User: What chemical problem does this site pose?

Advisor: The target, a stress-response A/B barrel domain-containing protein from Agaricomycetes, offers hydrophobic side chains on strands and helices, interspersed with acidic and basic ones. A binder has to cover the greasy parts while accommodating both kinds of charge. Every structure and binding effect described here is computed, not measured.

User: These are the target and the 83-residue starting minibinder.

Target: MSTTSADPAISRFLGFKFKEGTTDEQKANAVKGLFKLYEDLARYVNQGPVGGKSLAQGPSRRFDYMFTVEFKNAAARDAFSASPEHEGGKTRLAPIVEDVLAYDYVKEEYGF

Starting binder: QPFRFSPAERRYFRAEIDRAESKGLTYADLLRQFQRRVKNAPSEERRRRAMRRLRRLARFLAELIREGGGSGDDRILLRLFFV

Structure prediction before any mutation:
């Protein structure tokens, strides 16, 4: 019988679309800024960001970069979002980001 | 799935939004006010409550933006809250 976690880790999937005309240098700086955000708040984080540039091509491509993250639990994720460092991260990203996808979930184990 | 808010929560957040708009503040500005409430909370219990309210406000505002609310940059700034 498995022990049920009462306070499970929270996984996050992120996608970023940059504004048209954003240079490769600006995109690289944005990714560095995302990593800095998570490094500054690493006390709340189990893993990540892990990811990179989308391999998708053509007119249906929606997001340019994708990352996964894992937080220690829901309280840690909430504290992460409420932190002053997080506001700094938003400020660095907002000028060049056109769209963001962010989904939080609990990893499930499928025995099949 | 749609995020649900009780009638009391809707009244509370609507009042906060109306007050902010009367002062010329954006949804992003209102979020920053709630972040300051977390920073300034006098106890760990009050801090955790403030963090929950902040996240619930962010979700409430995200729904209003989907319905056409807010100002120009609010959409991206609100989505970045979840990053």
């Amino acid at each position: 019988m498995s022990t049920t976690s009462a306070d499970p880790a929270i996984s996050r999937f992120l996608g970023f679309k940059f504004k048209e005309g954003t240079t490769d240098e600006q995109k690289a700086n944005a990714v560095k800024g995302l990593f800095k955000l998570y490094e500054d708040l690493a006390r709340y984080v189990n893993q990540g960001p892990v990811g990179g540039k989308s391999l998708a091509q053509g007119p249906s491509r929606r997001f340019d970069y994708m990352f996964t993250v894992e937080f220690k639990n829901a309280a840690a994720r909430d504290a992460f979002s409420a932190s002053p460092e997080h506001e700094g991260g938003k400020t660095r990203l907002a000028p060049i980001v056109e769209d963001v996808l962010a989904y939080d979930y609990v990893k499930e184990e499928y025995g099949f | 799935q749609p995020f649900r808010f009780s009638p009391a929560e809707r009244r509370y957040f609507r009042a906060e939004i109306d007050r902010a708009e009367s002062k010329g503040l954006t949804y992003a500005d209102l979020l920053r006010q709630f972040q300051r409430r977390v920073k300034n909370a006098p106890s760990e219990e009050r801090r955790r409550r403030a963090m929950r309210r902040l996240r619930r406000l962010a979700r409430f505002l995200a729904e209003l933006i989907r319905e056409g609310g807010g100002s120009g940059d609010d959409r991206i700034l609100l989505r970045l809250f979840f990053v």

What does F81S, in binder helix 4, do?

Advisor: It ranks far worse than the starting design, our incumbent. Binder F81 rests against target S81 and makes a backbone hydrogen bond to target H86. With serine, the prediction finds no reliable pose, suggesting that the ring helps seat the binder.

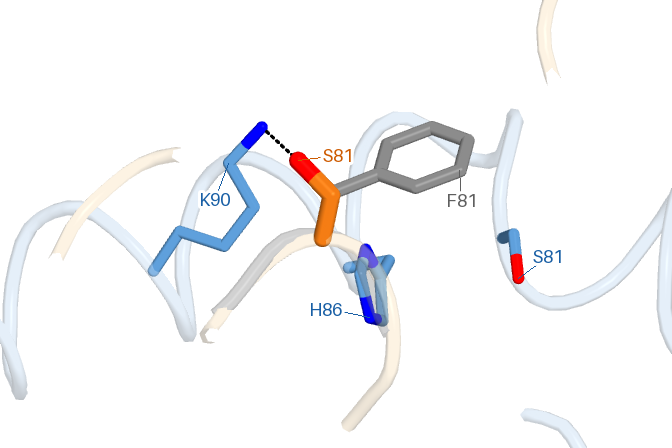
F81S near target S81, H86 and K90, with the old side chain gray, the new one orange and target residues blue. The close-ups each come from a single predicted structure, whose polar contacts are dashed; the discussion ignores those that don't recur across predictions.

User: What about E45D, in helix 3?

Advisor: It is predicted to be tolerated, ranking about level. Neither acid holds a steady contact with the target, so shortening it plausibly matters little. The incumbent stays.

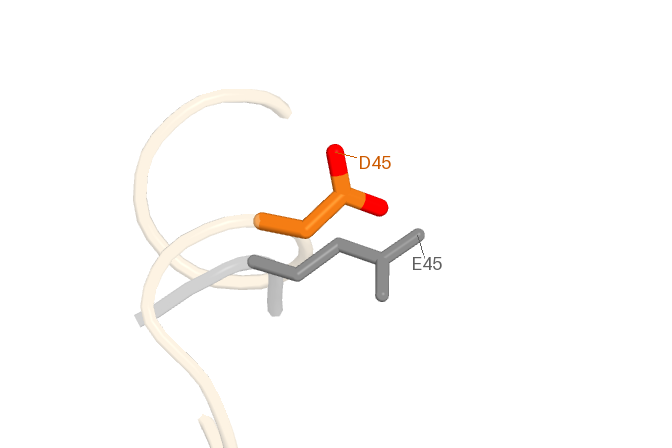
E45D, with no target residue close enough to draw.

User: And F81Y?

Advisor: It comes out far behind in the prediction. Tyrosine keeps both the packing on target S81 and the backbone bond to H86, so the contacts do not explain the drop. Perhaps the added hydroxyl is poorly accommodated.

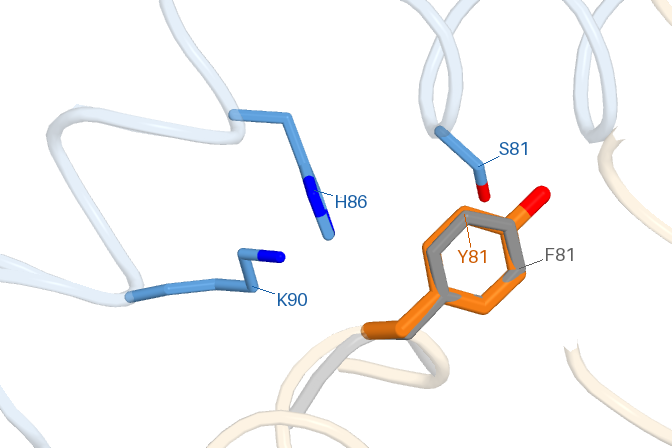
F81Y near target S81, H86 and K90.

User: How does R47T, in helix 3, fare?

Advisor: It is far inferior by the score. Binder R47 only grazes target Y44 and A79, and threonine has no lasting contact. Binder R59 also ends up near the similarly charged target R77. That repulsion, or threonine's modest taste for helices, may contribute, but the contact changes seem small for such a loss.

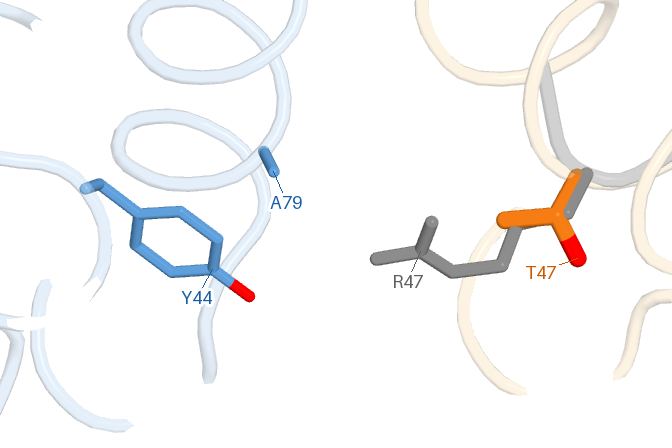
R47T near target Y44 and A79.

User: What happens with R75Q, in helix 4?

Advisor: This variant is expected to be a weaker binder. Binder R75 forms a salt bridge with target D99, and neutral glutamine finds no steady partner. Elsewhere, binder Q35 gains a hydrogen bond to target E87, while binder R32 and V38 stop packing on target E87 and A82. The lost charge pair is a likely cause.

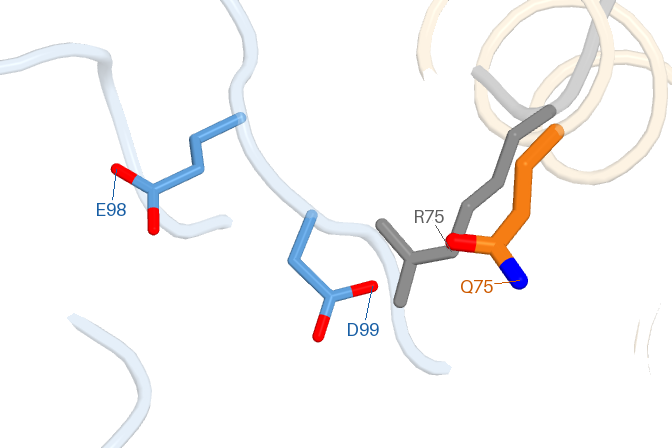
R75Q near target E98 and D99.

User: And L54D+V83D, in helix 3 and at the C-terminus?

Advisor: The pair is predicted to be severely damaging, leaving no trustworthy pose. Binder L54 lies against target A82. Binder V83 nestles among target L14, F16 and V100, with backbone hydrogen bonds to R12 and Y38. Burying a carboxylate at either spot should be costly, though the trial cannot divide the blame.

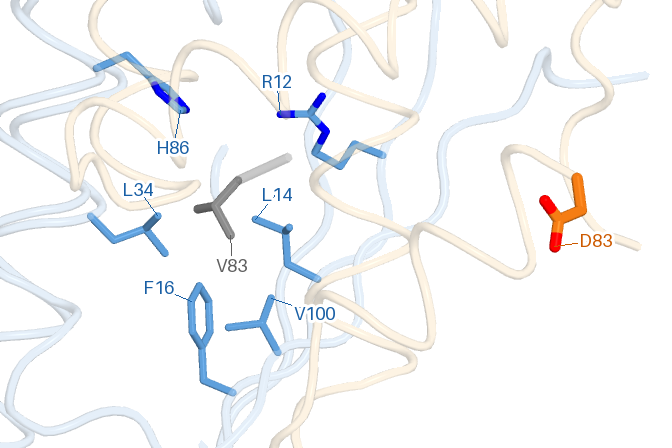
V83D, with the variant laid onto the earlier design's pose, near target R12, L14, F16, L34, H86 and V100.

User: What about L54A+R55N, both in helix 3?

Advisor: It ranks worse. Alanine no longer reaches target A82, and binder V38 loses that contact too. Binder R55 packs on target R77 and bridges to D104, although it sits near the positive R12 and R77. Asparagine instead packs on target D78 and bonds to its backbone, while binder R59 approaches target R77. Uncovering A82 could explain the loss, but neither edit is isolated.

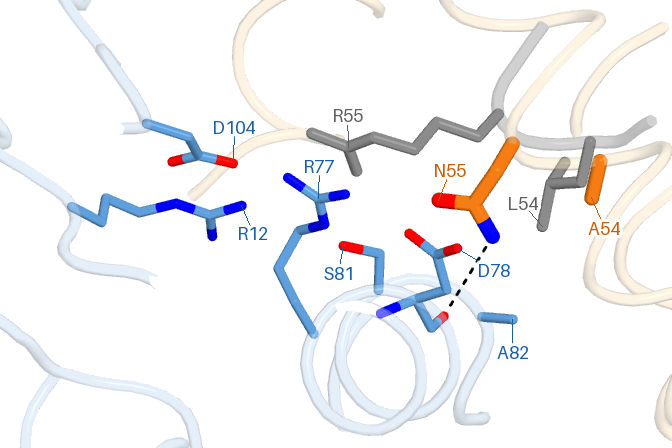
L54A+R55N near target R12, R77, D78, S81, A82 and D104.

User: How does M51A, also in helix 3, do?

Advisor: It comes out ahead in the prediction and becomes the incumbent. Methionine lies across target D78 and A79, whereas alanine touches only D78. At target E87, a hydrogen bond from binder Q35 appears and packing by binder R32 disappears. A small, helix-friendly residue may let the surfaces settle together more comfortably.

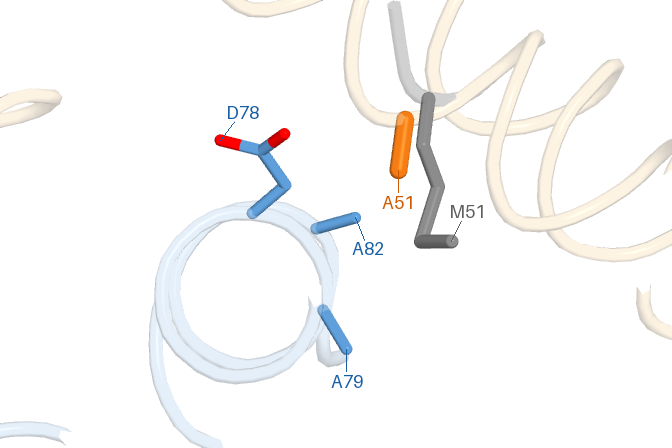
M51A near target D78, A79 and A82.

User: And R55H+R79A, in helices 3 and 4?

Advisor: The pair is superior by the score and joins M51A in the incumbent. Histidine keeps the packing on target R77, giving up the D104 salt bridge but also the like-charge encounters with target R12 and R77. Binder position 79 trades its salt bridge to target D99 for alanine packing on V100. Less repulsion and added nonpolar contact may outweigh the lost bridges, though neither edit can be credited alone.

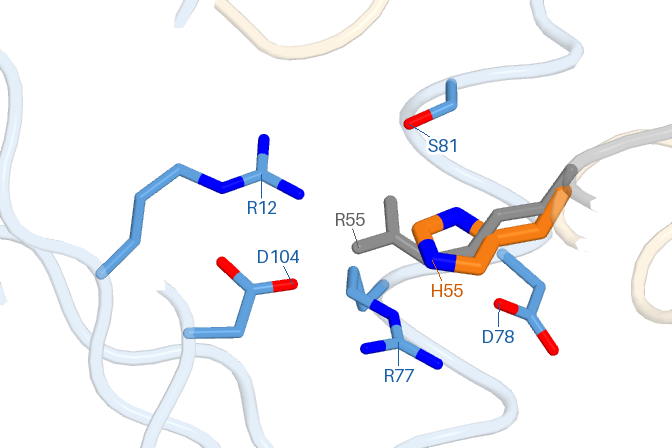
R55H near target R12, R77, D78, S81 and D104.

User: What does F82L, in helix 4, do?

Advisor: It is expected to be a much weaker binder. The backbone hydrogen bond to target R12 survives. Binder H55 gains a hydrogen bond to target R77, and binder I76 shifts from target V97 to E98. The ring might help position the binder's end, but these contacts give no clear explanation.

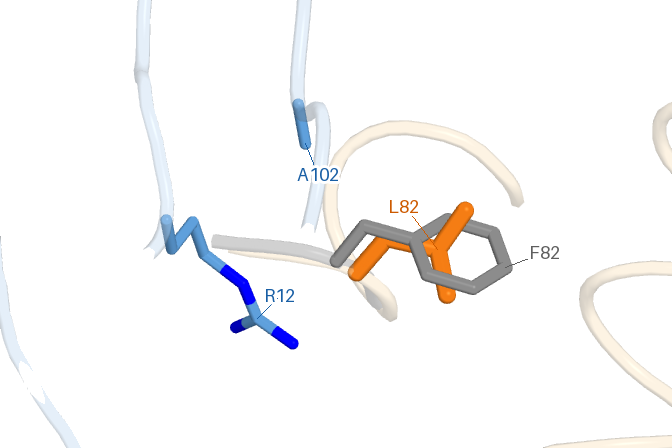
F82L near target R12 and A102.

User: What about F81P?

Advisor: It ranks far worse, with no dependable pose. Proline removes the ring that lies on target S81. It also lacks an amide hydrogen and restricts the backbone, which could disturb helix 4 and the bond to target H86.

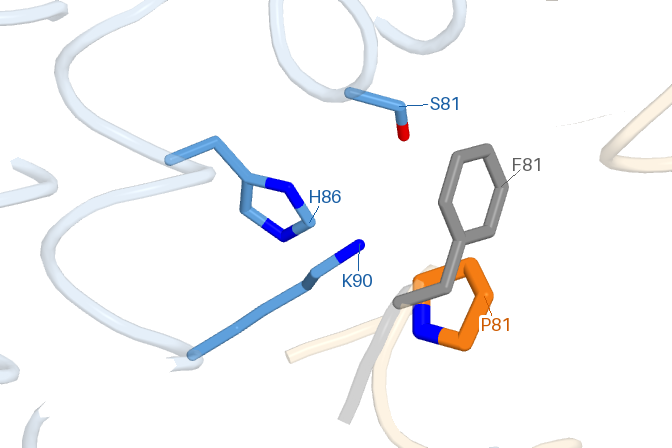
F81P near target S81, H86 and K90.

User: And F81S on the present incumbent?

Advisor: It falls far behind in the prediction. Serine hydrogen bonds to target K90, but the contacts with target S81 and H86 vanish. Binder I76 moves from target V97 to E98, binder H55 bonds to target R77, and binder R59 nears the positive target R12. Taken with tyrosine and proline, this suggests a specific fit for phenylalanine.

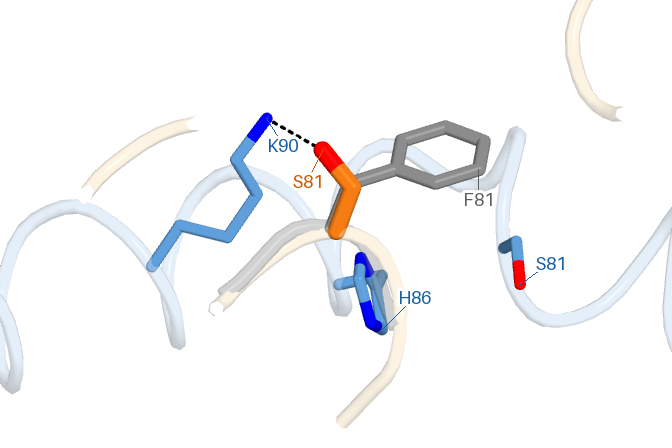
F81S near target S81, H86 and K90.

User: How does L80N, in helix 4, fare?

Advisor: It is predicted to be highly damaging. Leucine fits among target K90, L93, A94 and V100, while asparagine retains only K90 and A94. Binder F82 picks up target A102, but binder I76 loses target V97. A shorter, polar side chain probably serves this greasy hollow poorly.

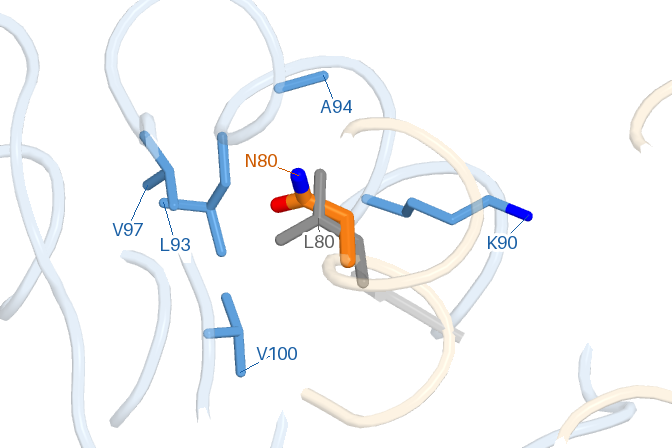
L80N near target K90, L93, A94, V97 and V100.

User: And R75A?

Advisor: It is inferior by the score. In the incumbent, binder R75 bonds to the backbone of target E98 as well as pairing with D99, and alanine does neither. Together with glutamine, this points to a need for a long, positive side chain.

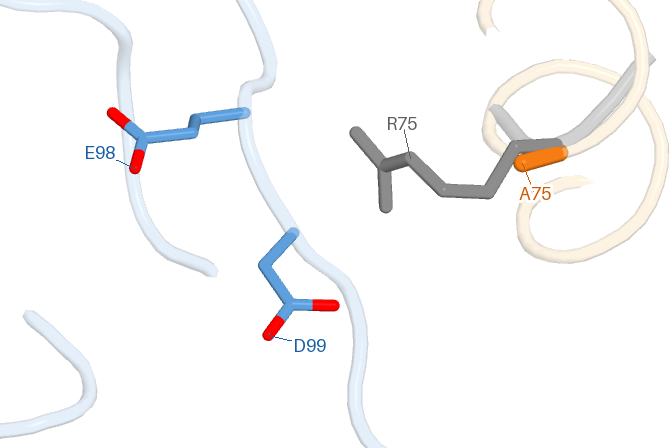
R75A near target E98 and D99.

User: What about A28D, in helix 2?

Advisor: This variant is expected to be a stronger binder, and the edit is carried forward. Alanine has no steady target contact, whereas aspartate forms a salt bridge with target K90. Binder I76 also gains packing on target D99. The new charge pair apparently outweighs having the negative target E87 nearby.

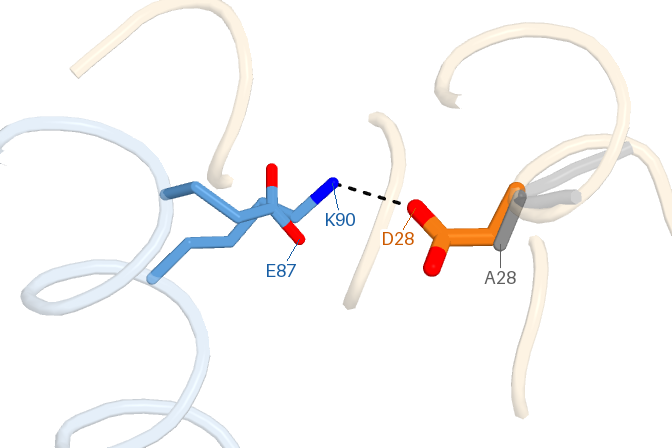
A28D near target E87 and K90.

User: And R52H+L54Y, in helix 3?

Advisor: It ranks worse. Binder R52 merely brushes target D78, while histidine hydrogen bonds to it, and tyrosine keeps leucine's contact with target A82. However, binder V83 loses its backbone bond to target R12 and its packing on L14. The pair may shift the binder enough to loosen its C-terminus, though either edit could be responsible.

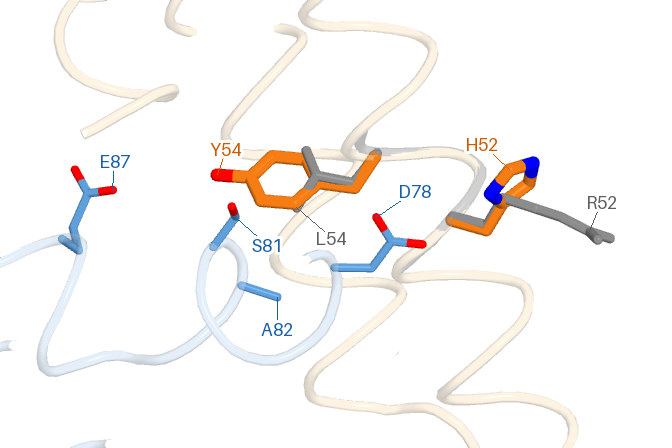
R52H+L54Y near target D78, S81, A82 and E87.

User: What does R59K, in helix 3, do?

Advisor: It comes out about even in the prediction, so the incumbent stays. Arginine pairs with target D104 but sits near target R77, and lysine engages neither steadily. Losing an attraction and a repulsion together may roughly cancel.

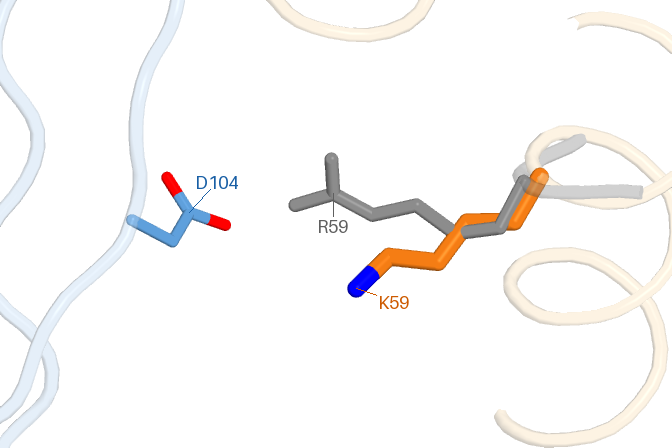
R59K near target D104.

User: Which design is best overall, and what does this target want?

Advisor: The best carries A28D+M51A+R55H+R79A. It ranks far better than the start, and its interface is predicted with confidence.

Final binder: QPFRFSPAERRYFRAEIDRAESKGLTYDDLLRQFQRRVKNAPSEERRRRAARRLHRLARFLAELIREGGGSGDDRILLALFFV

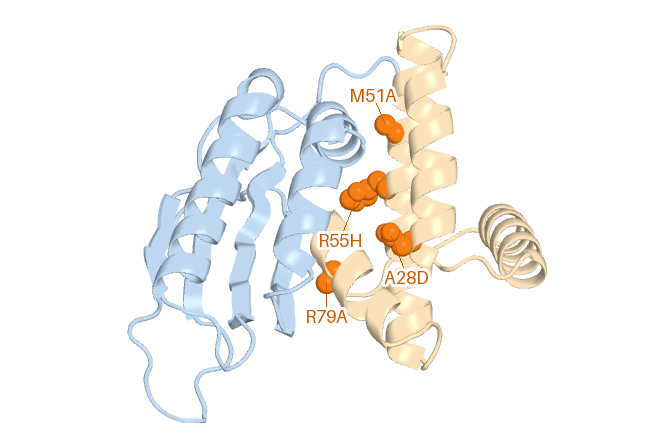
The final complex, with the target pale blue, the binder pale orange and side chains that differ from the start as orange spheres.

The predictions favor an interface carried by the binder's C-terminal stretch: leucine at 80 against target L93, A94 and V100, and phenylalanine at 81 and 82. They retain binder V83 against target L14, F16 and V100 and binder L54 on target A82, although those positions change only in paired edits.

Around that core, they favor arginine at binder 75 for target D99, aspartate at 28 for target K90, and alanine at 51 beside target D78. Histidine at 55 and alanine at 79 are favored together, so not every salt bridge is worth keeping. Binder 45 and 59 tolerate the conservative swaps tried.

The predictions argue against polar or charged replacements at the hydrophobic contacts, neutralizing binder R75, and threonine at 47. Even the mild-looking F81Y and F82L are edits to avoid.